A single tyrosine stands out among the mostly small residues of the strand and helix that form the core of this binding site. The target is a nuclear transport factor 2 family protein from Actinomycetota, and the binder is an 88-residue minibinder.

Target sequence: MNPREGIERLLFDYCDGIDRGDFESTANLFGEAGLYGLVGSGAAEGAQQVLATFHASVRTYDGLPRTRHVVTNVVIDVHESQTSGTARSYITVLHQAPGCTLAPVVGGTYHDRVHLVDGQWQFAERRMIIELIGDMSTHLKTSPF

Starting binder: QNRDKLIKLGFLKFKKYIEENPDEDLKERFGEETLKMFKDFIKEATKTIANLPAEEFSKKAKEILKKNYGKHANFFFFFFYLFGLFYQ

Here is the predicted structure of the unmutated complex.
């Protein structure tokens, strides 16, 4: 797998892991020292702190968050070493709480530094800029969904 | 300013969260050492600063966290900010 494909897989594994409710495997994508943060708001360092932030920010319903993290507009730059790089992407989070319709709840941008650790691509840093916030007031609807 | 309100809100929400969840689940989610640090901070902050307006709460919480936890203080602030912003 070439570095660009490896980095793309990392971005998609993050989204898949969150949406499956597998917060531990997703947090492990940051390794021992990877940074996860919001611009202007500080950061978690390492998988254990990252895991804590997922529990702080992602609600679950019987172990499932009922979300779809959709990554688009991906721009990847692989460094000359072929063992590190950067990625910039848009993130859209869709959510369907029980009894509610599907709604977009977050729109933002990821700024990532990534690196190869023991044959696996990991986040050295993932910074999120939250730009768009959906209407959280509609989650008590009765729905055929 | 808005951040200070979210940090205090996050603290209050997380305090309730700790009270409502079994310790076994909390240890799995946060780790034993981090959970102990959270609980120790919540106990101290509840006794000394929880009734302060958000701006004063945030300032004094920062002092407590830096004194007792050093470099981890920024993580606690980030965590409470996220809890205030996202946790329902």

The starting binder engages mainly through helix 5, whose Phe78 lies against that tyrosine, target Tyr36, with further contacts from helices 1 and 2. All structures and effects are computed rather than measured, each effect coming from a comparison of predicted interfaces.

## Variant 1: Phe83 to His

It seems that Phe83 to His, placed in the starting design, is unfavorable to predicted binding. Phe83, on helix 5, rests against target Ala56, whereas the histidine variant cannot be placed reliably on the target. A polar ring is probably a poor partner for the alanine methyl group.

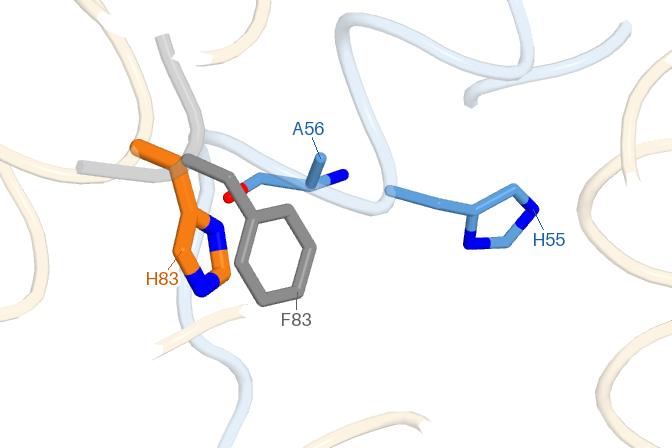
Phe83 to His near target His55 and Ala56, with the old side chain gray, the new one orange and target residues blue. The close-ups each come from a single predicted structure, whose polar contacts are dashed; the text follows the consensus of the predictions, so the two can differ.

## Variant 2: Phe83 to Val

Predicted binding strength for the Phe83 to Val variant is higher than for the starting design. Valine keeps the contact with target Ala56, which binder Phe14 and Phe30 now also reach, although binder Arg3 loses its hydrogen bond to the target Gly40 backbone. A smaller side chain that stays nonpolar may let its neighbors close in. The mutation is carried forward.

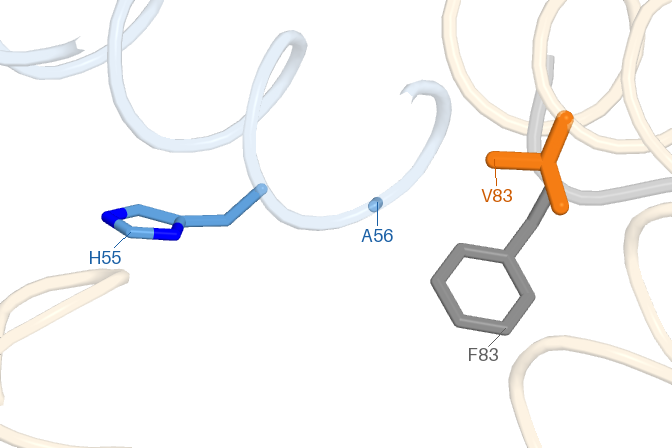
Phe83 to Val near target His55 and Ala56.

## Variant 3: Tyr17 to His and Gly31 to Thr

Per the model, binding after Tyr17 to His and Gly31 to Thr moves sharply downward from the best design so far. Tyr17 on helix 1 only grazes target His55, as loop residue Gly31 does target Gln48. Such light contacts do not explain why the variant lacks a dependable binding arrangement, and neither mutation is tested alone.

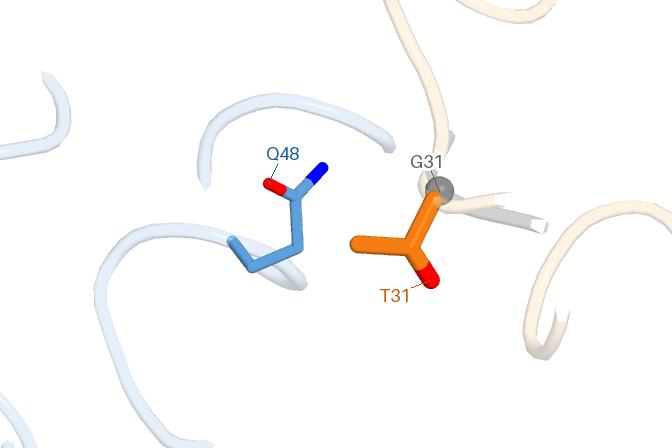
Gly31 to Thr near target Gln48, with the variant laid onto the earlier design's pose.

## Variant 4: Leu82 to His

For the modelled complex, Leu82 to His is a strongly affinity-enhancing change. In the best design so far, this helix 5 leucine touches target Ser57. Histidine forms hydrogen bonds to target Tyr36 and Ser57 while lying against Tyr36, Leu38 and Thr53. Its ring can both donate and accept hydrogen bonds, which likely suits a spot flanked by hydroxyl groups. Binder Arg3 and Tyr17 also gain hydrogen bonds to the target backbone, at Gly40 and His55 respectively. His82 is kept alongside Val83.

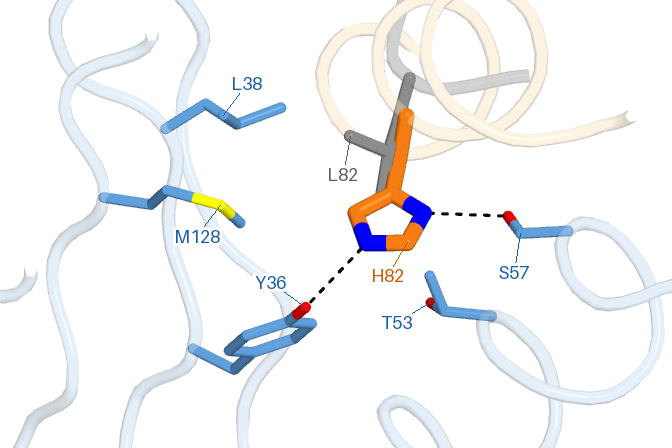
Leu82 to His among target Tyr36, Leu38, Thr53, Ser57 and Met128.

## Variant 5: Phe30 to Leu and Tyr87 to His

Phe30 to Leu and Tyr87 to His, placed in the best design so far, seem unfavorable to computed binding. Phe30 on helix 2 spans target Ala52, His55 and Ala56, but leucine reaches only Ala52. In the binder's terminal loop, His87 retains target Ser57 but gives up the tyrosine's contact with Arg59. Either loss of coverage could contribute.

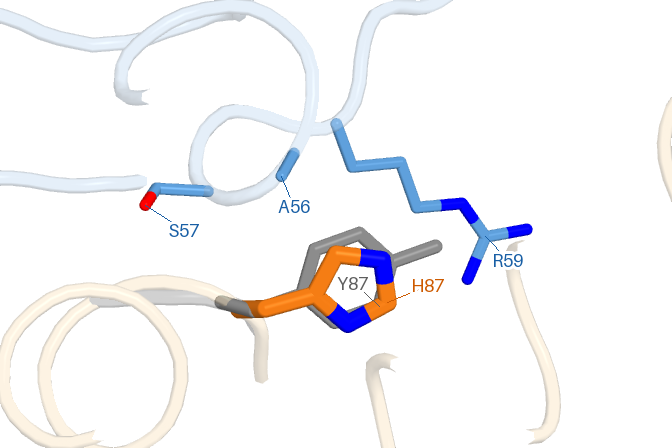
Tyr87 to His near target Ala56, Ser57 and Arg59.

## Variant 6: Tyr87 to His

Expected binding strength with Tyr87 to His alone is lower than for the best design so far. The backbone hydrogen bond with target Ser57 survives, but contact with target Arg59 is again lost. The larger tyrosine ring probably offers the arginine a better surface, and its replacement is enough to incur a penalty.

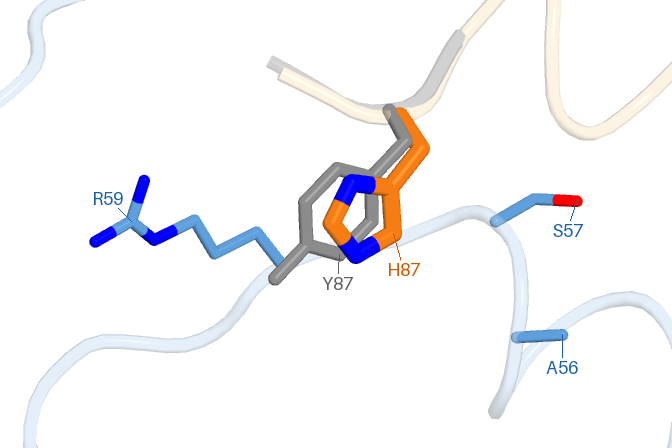
Tyr87 to His as a single mutation, beside target Ala56, Ser57 and Arg59.

## Variant 7: Phe79 to Asn

Per the model, binding after Phe79 to Asn falls far below that of the best design so far. Phe79 on helix 5 covers Thr53 and Ala56 of the target helix, and with asparagine no convincing complex emerges. A short polar amide presumably cannot replace the ring over these methyl groups.

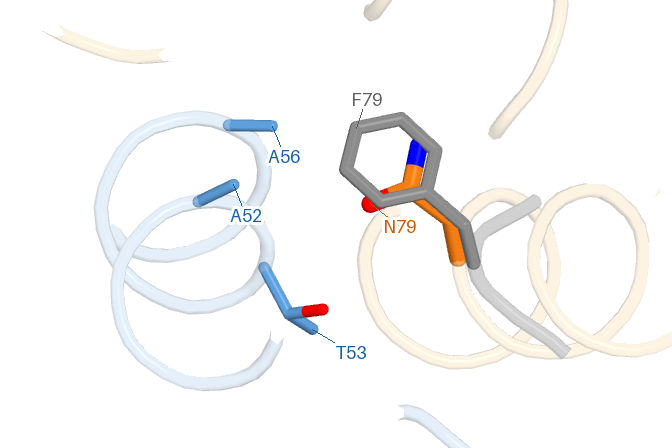
Phe79 to Asn near target Ala52, Thr53 and Ala56.

## Variant 8: Arg29 to Asn and Tyr87 to His

Arg29 to Asn with Tyr87 to His is predicted to be a strongly affinity-reducing change. On helix 2, Asn29 still touches target His55, but His87 leaves target Ser57 and Arg59 for Met136, and binder Tyr17 loses its hydrogen bond. The drop exceeds that for His87 alone, suggesting that Asn29 adds a cost, at least in this combination.

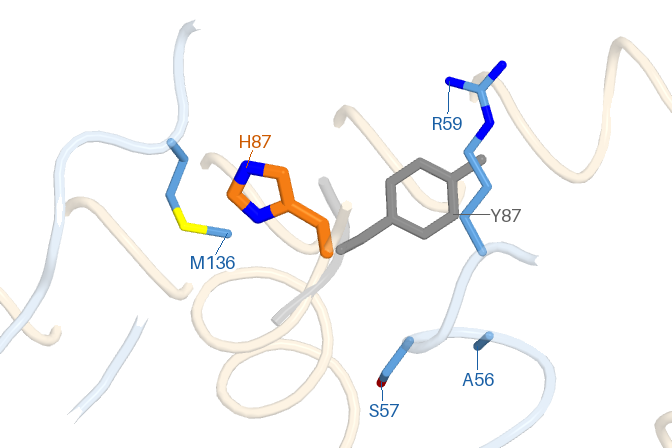
Tyr87 to His with target Ala56, Ser57, Arg59 and Met136.

## Variant 9: Asn74 to Ser

It seems that Asn74 to Ser, placed in the best design so far, is unfavorable to modelled binding. Asn74 on helix 5 sits against target Gly42, whereas serine only skims Gly42 and Ala43. Despite new contacts elsewhere, binder Arg3 and Phe78 lose hydrogen bonds to the target backbone at Gly40 and Ser41. The shorter side chain may loosen this edge of the interface.

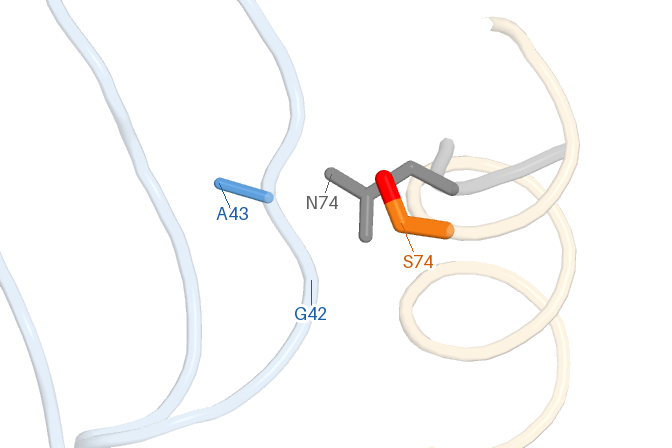
Asn74 to Ser near target Gly42 and Ala43.

## Variant 10: Thr34 to Asn and Phe78 to Leu

Computed binding strength for Thr34 to Asn with Phe78 to Leu is far lower than for the best design so far. Thr34 on helix 3 has no consistent target contact, while Phe78 lies across target Tyr36 through Leu38, Gly42 through Ala44, and Thr53. The variant has no reliable placement. Position 78 is the likelier cause, though this pair cannot establish that.

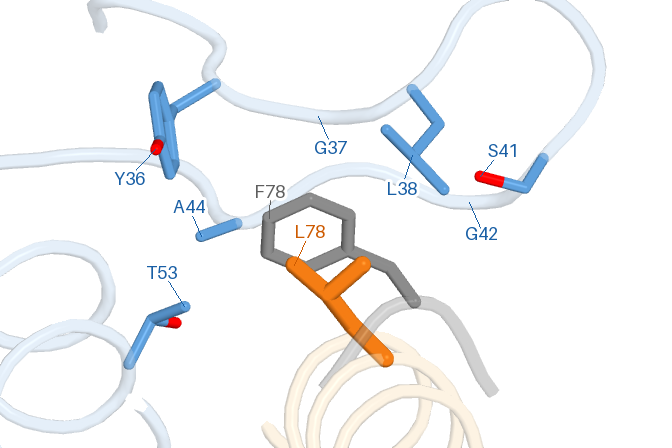
Phe78 to Leu among target Tyr36, Gly37, Leu38, Ser41, Gly42, Ala44 and Thr53.

## Variant 11: Phe78 to Leu

Per the model, binding after Phe78 to Leu alone moves steeply downward from the best design so far. The complex is again uncertain, so this mutation suffices without Asn34. Target Gly37 and Gly42 leave the backbone exposed, and a flat aromatic ring probably covers it better than a branched leucine can.

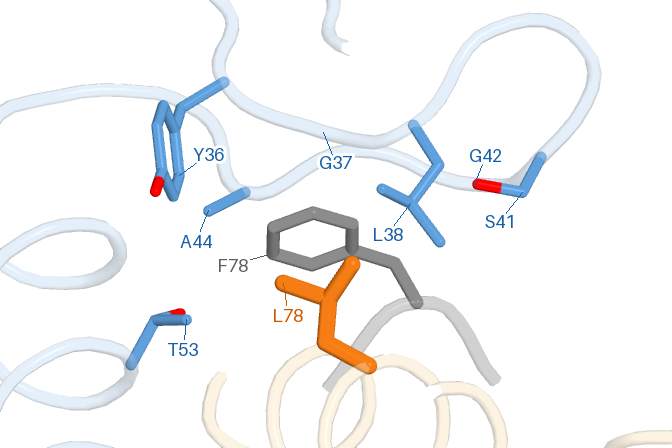
Phe78 to Leu as a single mutation, near target Tyr36, Gly37, Leu38, Gly42 and Thr53.

## Variant 12: Phe78 to Tyr and Phe79 to Gly

For the modelled complex, Phe78 to Tyr with Phe79 to Gly is a strongly affinity-reducing change. The original rings cover the target strands and adjacent helix, and the variant finds no trustworthy fit. The added hydroxyl may crowd the site, while glycine removes packing and tends to destabilize helices. Their effects cannot be separated here.

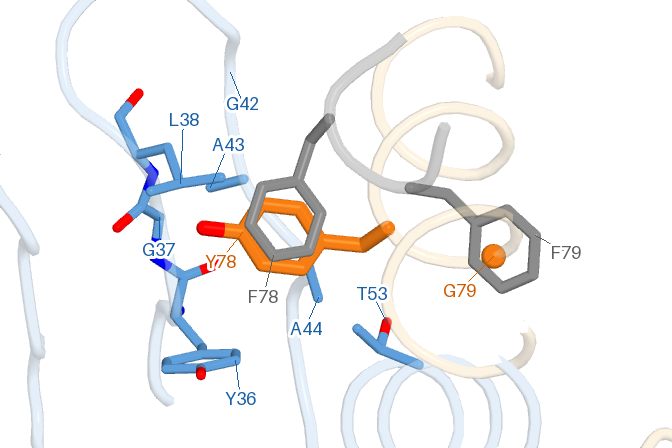
Phe78 to Tyr and Phe79 to Gly, laid onto the earlier design's pose, near target Tyr36 through Leu38, Gly42 through Ala44, and Thr53.

## Variant 13: Phe79 to Met

Phe79 to Met, placed in the best design so far, seems inconsequential for predicted binding. Methionine keeps target Ala56 but not Thr53, while binder His82 and Val83 pick up target Ser57. Set beside the asparagine result, this suggests that position 79 needs nonpolar bulk more than aromaticity. Phe79 stays.

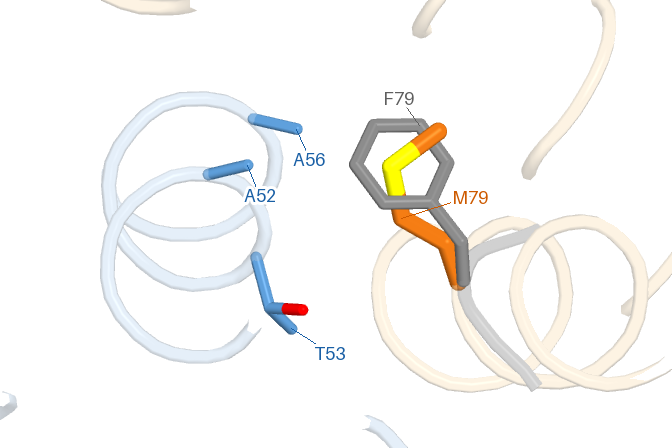
Phe79 to Met near target Ala52, Thr53 and Ala56.

## Variant 14: Leu6 to Phe and Gln88 to Arg

Predicted binding strength for Leu6 to Phe with Gln88 to Arg is higher than for the best design so far. On helix 1, Phe6 adds target Ile133 to the leucine's contact with Met136. At the binder's end, Gln88 touches target His95 and Val105, whereas Arg88 lies along Val105 and Met136 and forms a hydrogen bond to the Val105 backbone. Fuller coverage of this hydrophobic patch and the new bond may each help, but neither mutation is isolated. Both are carried forward.

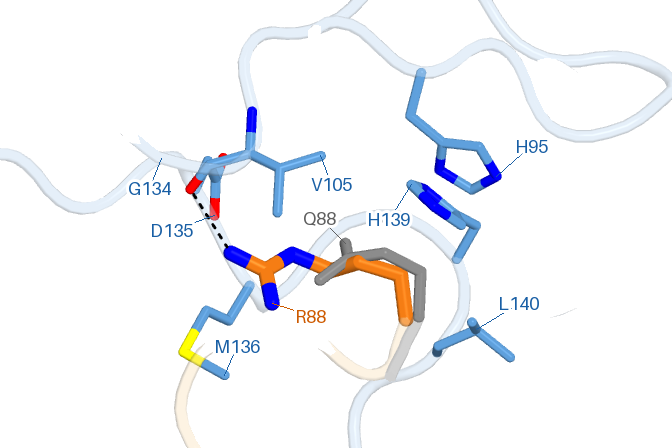
Gln88 to Arg near target His95, Val105, Met136 and their neighbors.

## Variant 15: Lys5 to Ile

Per the model, binding after Lys5 to Ile moves neither up nor down appreciably from the best design so far. Lys5 on helix 1 has no lasting target contact. Isoleucine reaches target Phe145, but binder Leu9 loses target Met136, perhaps offsetting the gain. The mutation is not kept.

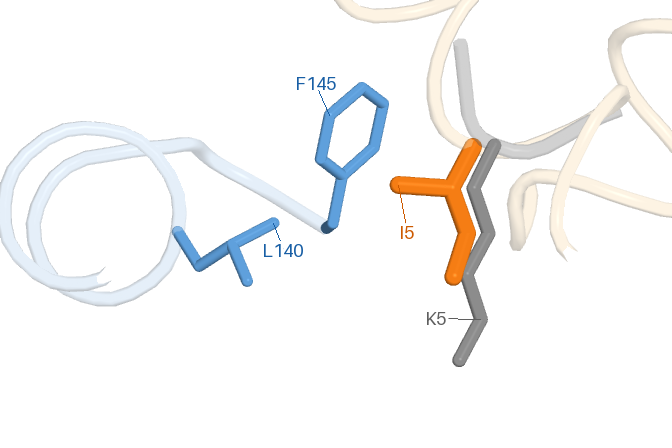
Lys5 to Ile near target Leu140 and Phe145.

## Variant 16: Lys5 to Gln

For the binder in complex with the target, Lys5 to Gln is expected to be an affinity-neutral change. Neither side chain engages the target steadily, consistent with a peripheral position whose charge matters little. Lys5 stays.

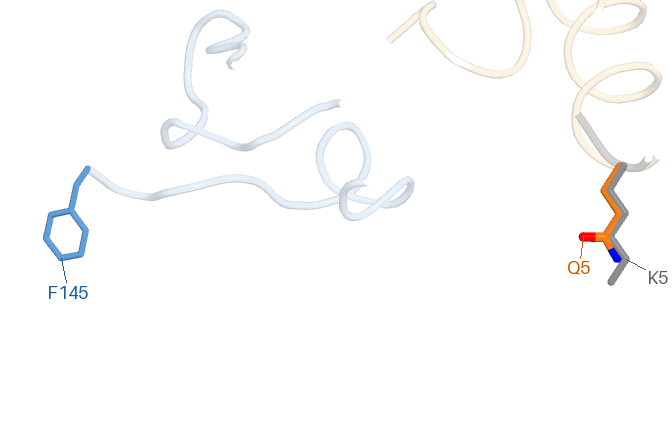
Lys5 to Gln near target Phe145.

## The final design and what the target favors

The best design overall is variant 14, which carries Leu6 to Phe, Leu82 to His, Phe83 to Val and Gln88 to Arg. Its interface is confidently modelled, and it is predicted to bind far better than the start.

Final binder: QNRDKFIKLGFLKFKKYIEENPDEDLKERFGEETLKMFKDFIKEATKTIANLPAEEFSKKAKEILKKNYGKHANFFFFFFYHVGLFYR

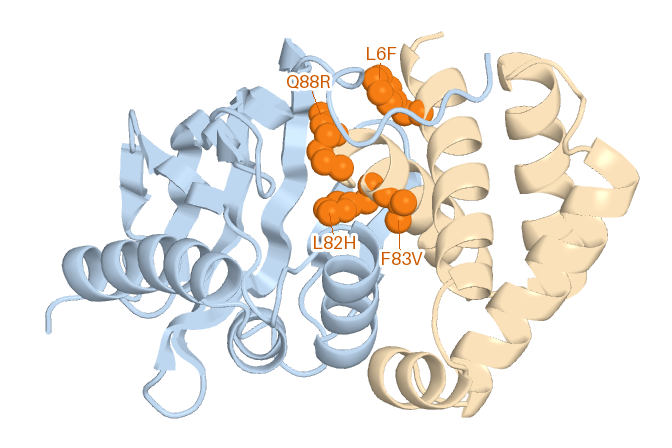
The whole final complex, with the target pale blue, the binder pale orange and side chains that differ from the start as orange spheres.

The predictions favor an interface carried by binder helix 5: phenylalanine at 78 over the target's glycine-rich strands, histidine at 82 between target Tyr36 and Ser57, and nonpolar residues facing target Ala56, bulky at 79 (Phe or Met) and compact at 83 (Val). Around this core they favor binder Asn74 and Tyr87, and Phe6 together with Arg88 near target Met136. Binder position 5 tolerates both substitutions tried.

They disfavor leucine at binder position 78, polar residues at 79 or 83, serine at 74 and histidine at 87. Binder Tyr17, Arg29, Phe30 and Gly31 are safest left unchanged, although the evidence for each comes only from paired mutations.